Mutants of a minibinder against a Bacteroidota potassium channel domain-containing protein

The target was a potassium channel domain-containing protein from Bacteroidota, or possibly one domain of it.

Target sequence: MALSVSLLTLLHGAQCTIWAATFYFNPNIDNLYSFEEAIYFSLITFTTVGYGDVVIDSEWKILAGLEAINGIMMVGWSTALMFSYLQIILKKNIAQ

Starting 69-residue minibinder: MSEAKLDGHLAKRAGHQFKADADVIAPFFDYQNNPSITLAESVKAVFKDLDKAGKQAKKDIKDMQDDAN

Backbone model:
Amino acid sequence: MALSVSLLTLLHGAQCTIWAATFYFNPNIDNLYSFEEAIYFSLITFTTVGYGDVVIDSEWKILAGLEAINGIMMVGWSTALMFSYLQIILKKNIAQ
Amino acid sequence: MSEAKLDGHLAKRAGHQFKADADVIAPFFDYQNNPSITLAESVKAVFKDLDKAGKQAKKDIKDMQDDAN
Repeated sequence: MALSVSLLTLLHGAQCTIWAATFYFNPNIDNLYSFEEAIYFSLITFTTVGYGDVVIDSEWKILAGLEAINGIMMVGWSTALMFSYLQIILKKNIAQ
Repeated sequence: MSEAKLDGHLAKRAGHQFKADADVIAPFFDYQNNPSITLAESVKAVFKDLDKAGKQAKKDIKDMQDDAN
């Protein structure tokens, strides 16, 4: 159980890093001054926190909105998978 | 089913989530590089790809449940 939760946490971190790289290495986006700032932006966007202290102001802001929608859906599907995984483990333990 | 076998299903799900990320990014990249593609078309493609990703997620969960039985 703990390893599976850790894998999903790492998965979402890796997804945020992919999105951060997409924004950071885009030559049309010039207000992300470090990769760390891009990771921060992606973390708050993917989780829909959106503090608004780091924003992008080009047509690429629509992609950031899509990142937020994608993030909600990915976390939701990961939760559903984890719930099913837990039910399988509990079913085996109860049936004994 | 062992934890290792269940973890195999989680790894498969992880791969499909990375693909879904790429499928959200690619249509918008196409919009930027092709003047004949409108923003509306790119957004439509993203939602179509998210629908496909949701169907894949349901299949991945079902495959895990089926493998447990």

All structures and binding outcomes below were predicted by computation, and none was measured.

(1) D21R replaced Asp21 in binder helix 1, which hydrogen-bonded to target Gln15 and Asn70. Predicted affinity fell, and the starting sequence remained the working design. The mutant could not be placed reliably on the target, so its contacts were unknown. A long, positively charged side chain may have been hard to accommodate at this site.

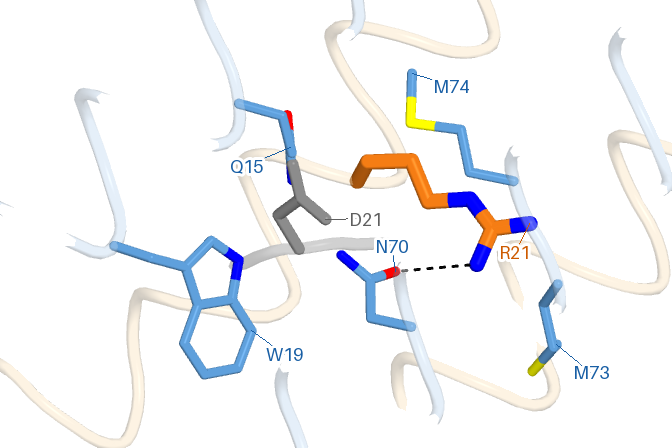
D21R beside target Gln15, Trp19 and Asn70, with the old side chain in gray, the new one in orange and target residues in blue. Only one of the repeated predictions is pictured each time, with dashes for its possible hydrogen bonds; a bond that most other predictions lack is treated as absent in the text.

(2) M1E changed the binder's first residue, which lay in a loop and hydrogen-bonded through its backbone to target Lys92. Computed binding was about the same, and the mutation was not kept. Glu1 had no stable partner, but binder Ser2 now touched target Lys92, perhaps making up for the lost bond.

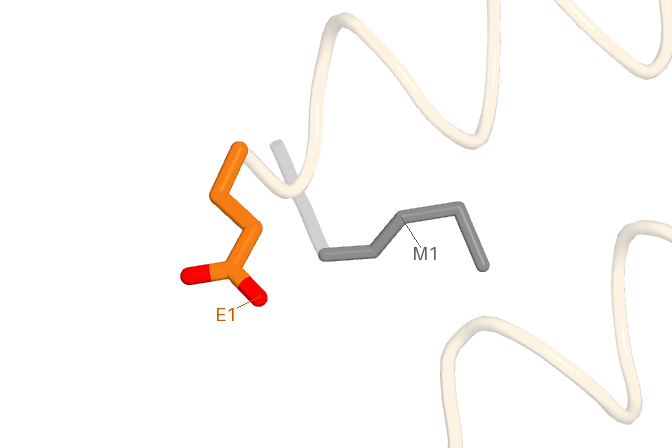
M1E, with the old binder overlaid on the new pose and no target residue near enough to be drawn.

(3) Q32A shortened Gln32 in binder helix 1, which rested against target Trp60. The mutant came out level with the working design in the prediction and was set aside. Ala32 still reached the same tryptophan, suggesting that this contact did not require the glutamine amide.

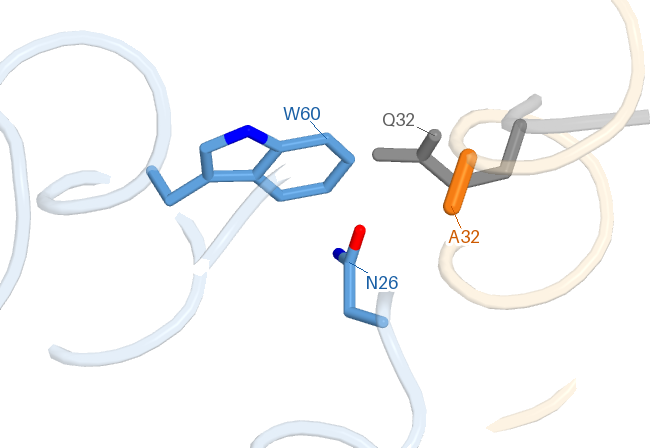
Q32A near target Asn26 and Trp60, with the old binder overlaid on the new pose.

(4) L10D/I61Y altered both binder helices. Leu10 in helix 1 had touched target Ser4 and Leu81, and Ile61 in helix 2 had touched target Ala80 and Leu81. Predicted affinity fell sharply, and neither mutation was kept. No dependable model of the complex emerged. A charge beside target Leu81 or a bulky ring in place of isoleucine could each have disrupted nonpolar packing, but their effects could not be separated.

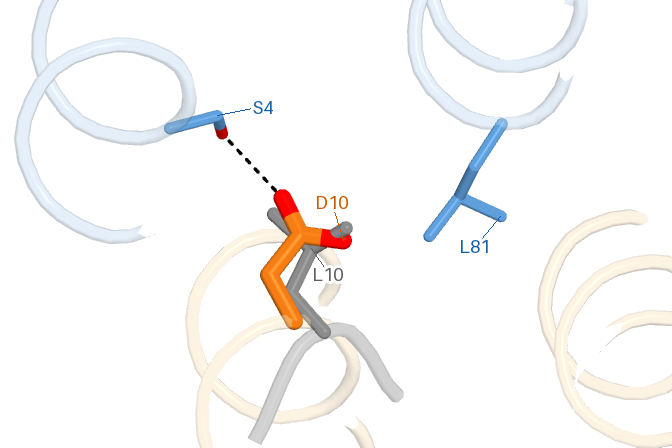
L10D with target Ser4 and Leu81.

(5) I25M exchanged Ile25 in binder helix 1, which lay against target Trp19 and Thr22, for an unbranched side chain. Computed binding hardly moved, and isoleucine was retained. Met25 kept both contacts and also reached target Ile18. Either hydrophobic residue apparently covered this patch adequately.

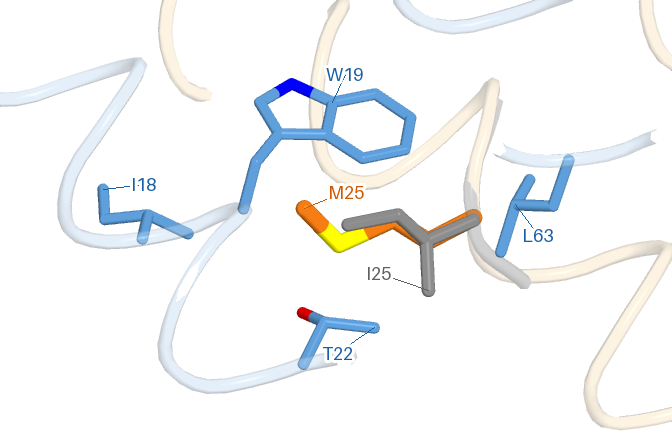
I25M with target Ile18, Trp19, Thr22 and Leu63.

(6) L10V shortened binder Leu10, the helix 1 neighbor of target Ser4 and Leu81. Predicted affinity rose substantially, and this mutant became the working design. Val10 preserved both contacts and added target Leu8, while binder Asp7 gained a contact with target Leu3 and a hydrogen bond to Tyr85. Some contacts farther along were lost, including that of binder Leu50 with target Met73. The smaller nonpolar side chain may have let the start of helix 1 settle more closely against the target.

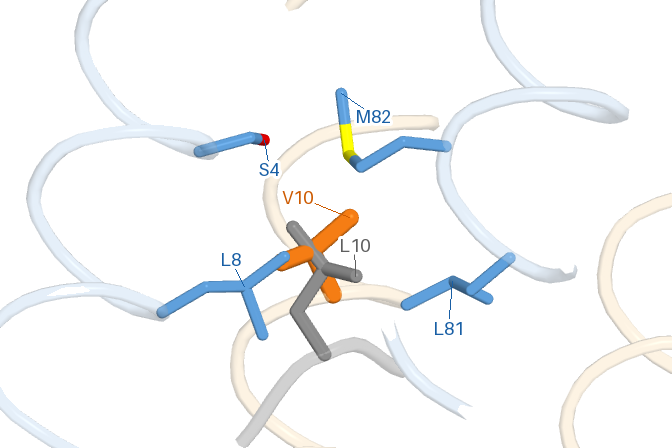
L10V with target Ser4, Leu8, Leu81 and Met82.

(7) R13S/S42L changed Arg13 in binder helix 1, which leaned on target Leu81, and Ser42 in helix 2, which had no consistent target contact. Computed binding went up, and both mutations entered the working design. Ser13 only grazed target Leu81, whereas Leu42 met target Leu66, which binder Phe47 no longer touched. The gain could have come from the new pairing of leucines, from removing a long charged residue beside a nonpolar surface, or from both.

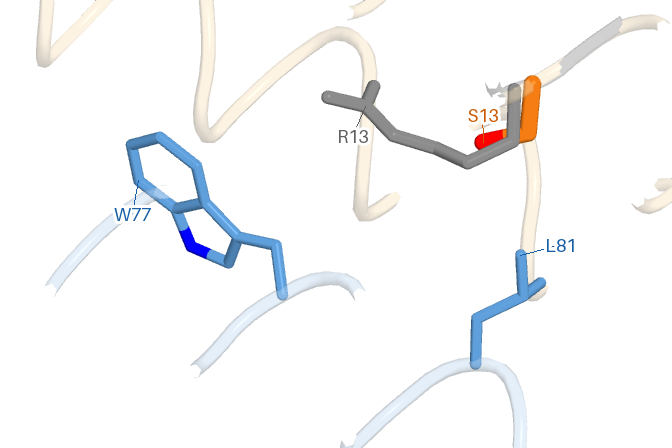
R13S with target Trp77 and Leu81.

(8) M64R introduced a charge in binder helix 2, where Met64 sat among target Leu81, Ser84, Tyr85 and Ile88. The mutant came out far behind in the prediction and was dropped. Arg64 still touched target Leu81, Tyr85 and Ile88 and hydrogen-bonded to the Leu81 backbone, but binder Gln65 lost its bond to target Ser84. The new hydrogen bond probably could not repay the cost of stripping water from a charged group in this largely hydrophobic patch.

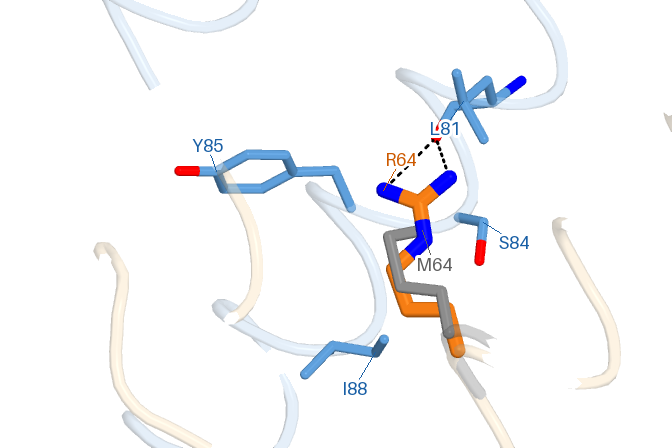
M64R with target Leu81, Ser84, Tyr85 and Ile88.

(9) V10F put an aromatic ring in place of binder Val10, which by then contacted target Ser4, Leu8, Leu81 and Tyr85. Computed binding went down, so valine stayed. Phe10 retained these neighbors and added target Met82, but binder Asp7 lost its packing against target Leu3 and Tyr85. The ring may have propped the helix away from the target, in keeping with the advantage of valine over leucine.

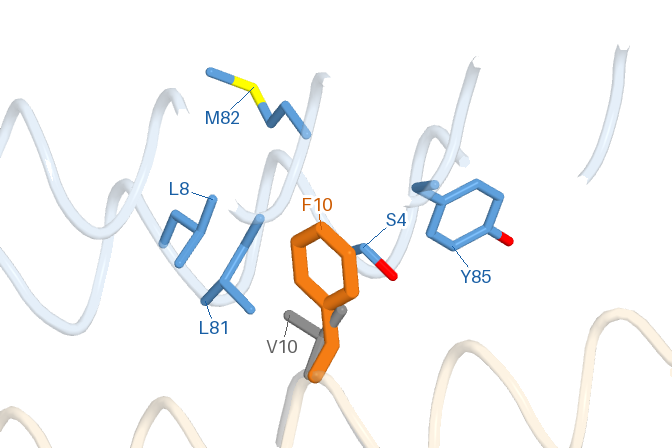
V10F with target Ser4, Leu8, Leu81, Met82 and Tyr85.

(10) D21T removed the charge of binder Asp21, which in the working design touched target Gln15 and hydrogen-bonded to Trp19 and Asn70. Predicted affinity was essentially unchanged, and aspartate was kept. Thr21 hydrogen-bonded to target Gln15 instead. Neither the negative charge nor the original bonding pattern appeared to be essential.

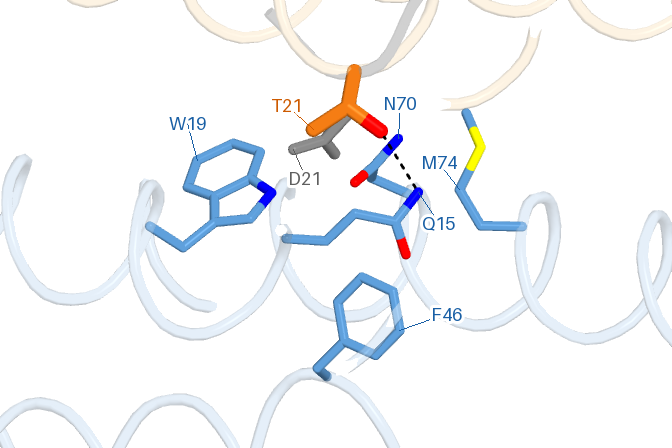
D21T with target Gln15, Trp19, Asn70 and Met74.

(11) F28V removed the ring of Phe28 in binder helix 1, which contacted target Trp19, Leu63 and Leu66. The mutation was expected to enhance affinity greatly and was carried into the working design. Val28 stayed against target Trp19 and Leu63 but no longer reached Leu66, while binder Gln32 gained a hydrogen bond to target Asn26 and a contact with Leu63. Less bulk at position 28 plausibly allowed the next helical turn to approach the target.

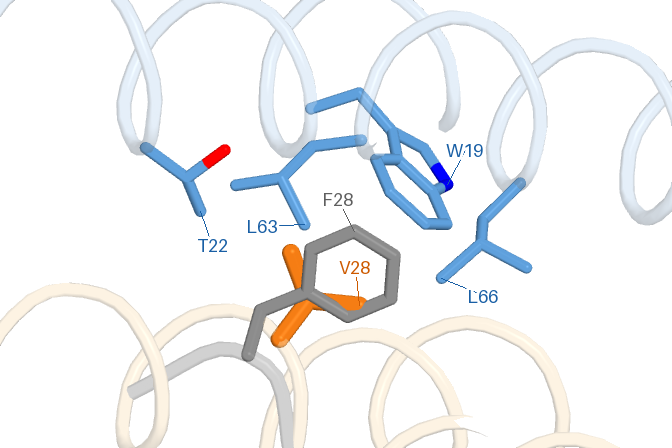
F28V with target Trp19, Thr22, Leu63 and Leu66.

(12) L50A trimmed Leu50 in binder helix 2, which rested on target Asn70. Predicted affinity fell, and leucine was retained. Ala50 made only glancing contact with target Met73 and Trp77. A methyl group was probably too short to fill the space between this part of the helix and the target.

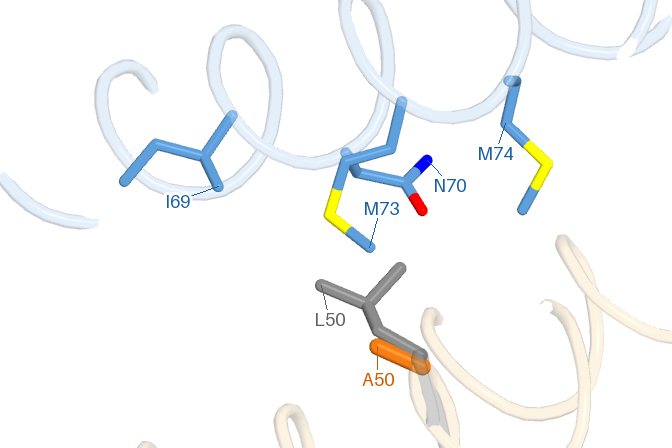
L50A with target Ile69, Asn70, Met73 and Met74.

(13) Q65V replaced Gln65, near the end of binder helix 2, which hydrogen-bonded to target Ser84. Computed binding held steady, and the working design was left as it was. Val65 just brushed target Ser84 and Ile88. The lost bond seemed to be worth little, as is common where water can satisfy the same polar groups.

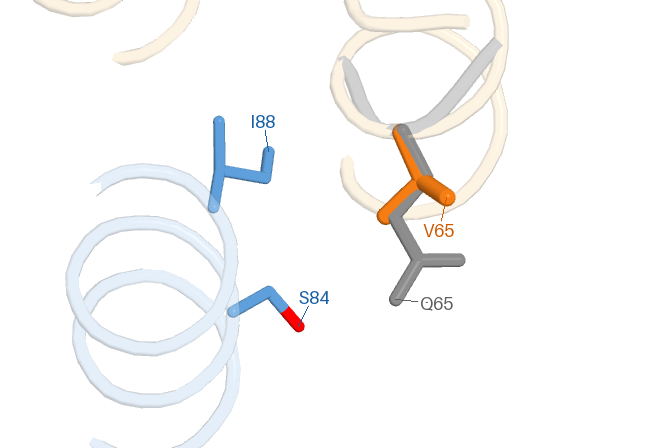
Q65V with target Ser84 and Ile88.

(14) D21Q substituted a longer, neutral amide for binder Asp21, which touched target Gln15 and hydrogen-bonded to Trp19 and Asn70. The prediction showed no clear difference, and the mutation was not adopted. Gln21 kept the contact with target Gln15 and the bond to Asn70, but not the bond to Trp19. As with threonine, the site appeared to accept a neutral polar residue.

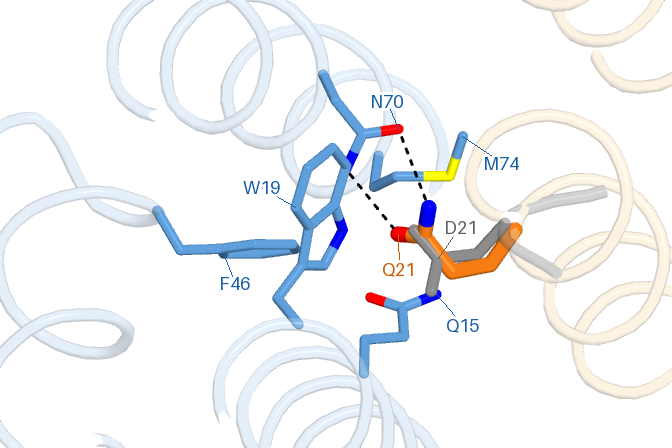
D21Q with target Gln15, Trp19, Asn70 and Met74.

(15) E3L/Q17M made two positions in binder helix 1 nonpolar. Glu3 had touched target Ile89 and hydrogen-bonded to the backbone of target Met1. Gln17 had lain against target Leu11 and Met74, bonding to Gln15, Ser78 and the Met74 backbone. Predicted affinity stayed about the same, and the pair was not kept. Leu3 still touched target Ile89, while Met17 contacted target Leu8, Leu11, Trp77 and Ser78 and bonded to Gln15 through its own backbone. New packing may have offset the lost side-chain hydrogen bonds, although opposing effects of the two mutations could not be excluded.

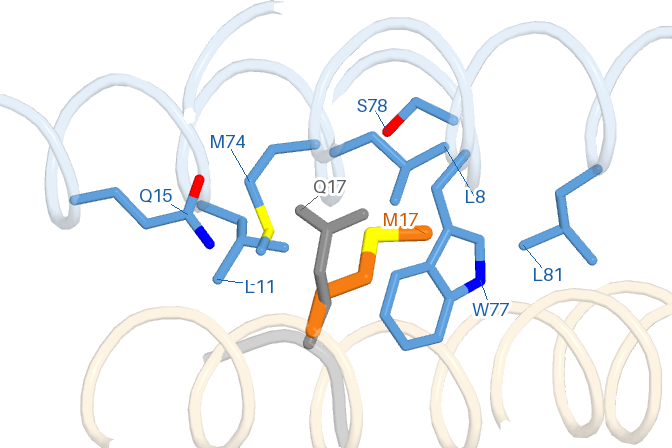
Q17M with target Leu8, Leu11, Gln15, Met74, Trp77 and Ser78.

(16) Q65M removed the amide through which binder Gln65 hydrogen-bonded to target Ser84. The mutant roughly tied with the working design in the prediction and was set aside. Met65 lay against that serine without bonding to it. Together with Q65V, this suggested that the position contributed little.

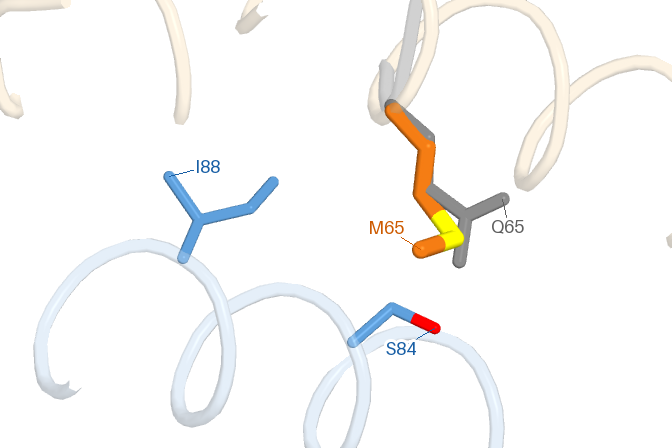
Q65M with target Ser84 and Ile88.

(17) M64V shortened binder Met64, which contacted target Leu81, Ser84, Tyr85 and Ile88. Computed binding was little changed, and methionine stayed. Val64 made only light contact with target Leu81, Ser84 and Ile88. Because looser packing was tolerated, the earlier penalty for arginine more likely reflected its charge or length than the loss of methionine.

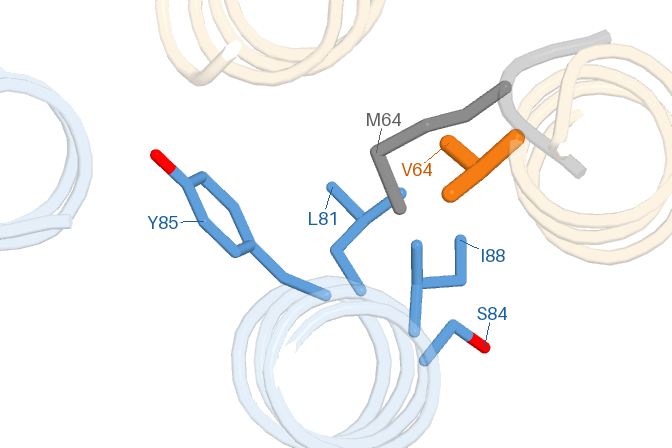
M64V with target Leu81, Ser84, Tyr85 and Ile88.

(18) D21I placed a hydrocarbon side chain where binder Asp21 touched target Gln15 and hydrogen-bonded to Trp19 and Asn70. Predicted affinity neither rose nor fell appreciably, and the mutation was not kept. Ile21 formed no hydrogen bonds with the target but nestled against its Gln15, Ile18 and Met74. This mixed polar and nonpolar site apparently allowed packing to stand in for hydrogen bonding.

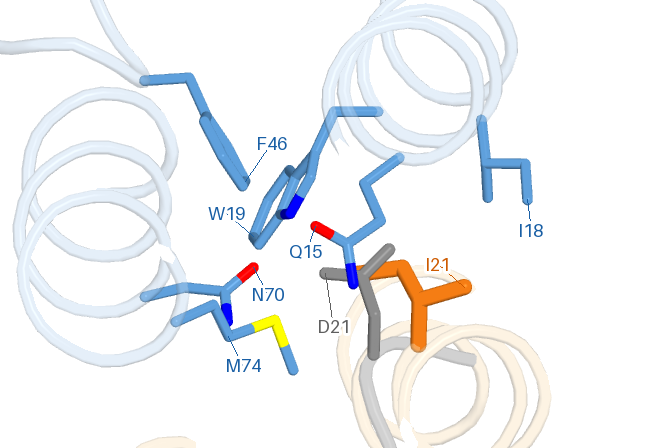
D21I with target Gln15, Ile18, Trp19, Asn70 and Met74.

The best design overall carried L10V/R13S/F28V/S42L. It came out far ahead of the starting sequence in the prediction, and its interface was modelled with confidence.

Final sequence: MSEAKLDGHVAKSAGHQFKADADVIAPVFDYQNNPSITLAELVKAVFKDLDKAGKQAKKDIKDMQDDAN

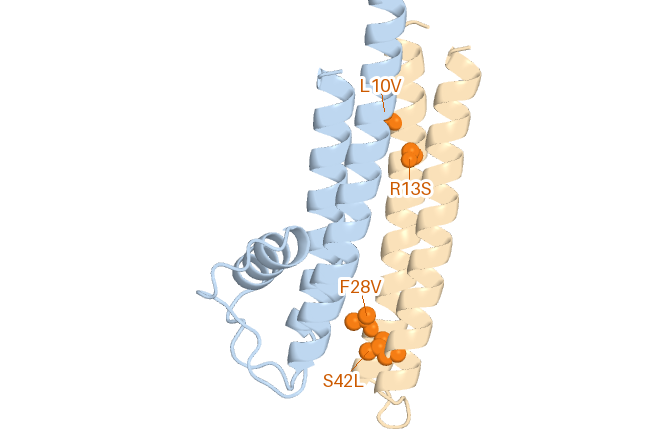
The whole final complex, with the target in pale blue, the binder in pale orange and the side chains that differ from the start as orange spheres.

The predictions favored two binder helices presenting a mostly hydrophobic face to the target's helices. On binder helix 1, Leu6 and Val10 covered the region around target Tyr85, Phe18 met target Leu11 and Ile18, and Val24, Ile25 and Val28 gathered at target Trp19. Binder Asp7, Gln17, Asp21 and Gln32 added hydrogen bonds. On helix 2, Leu42 and Val46 met target Leu66, Leu50 met target Asn70, and Ile61 and Met64 shared target Leu81.

The clearest predicted preference was for compact valine at binder positions 10 and 28, whereas position 50 fared better with leucine than with alanine. Binder Ser13 and Leu42 were favored as a pair. Position 64 accepted nonpolar methionine or valine, position 21 accepted aspartate, threonine, glutamine or isoleucine, and position 65 did not need its hydrogen bond. The predictions argued against arginine at 21 or 64, phenylalanine at 10 or 28, leucine at 10, and the L10D/I61Y combination.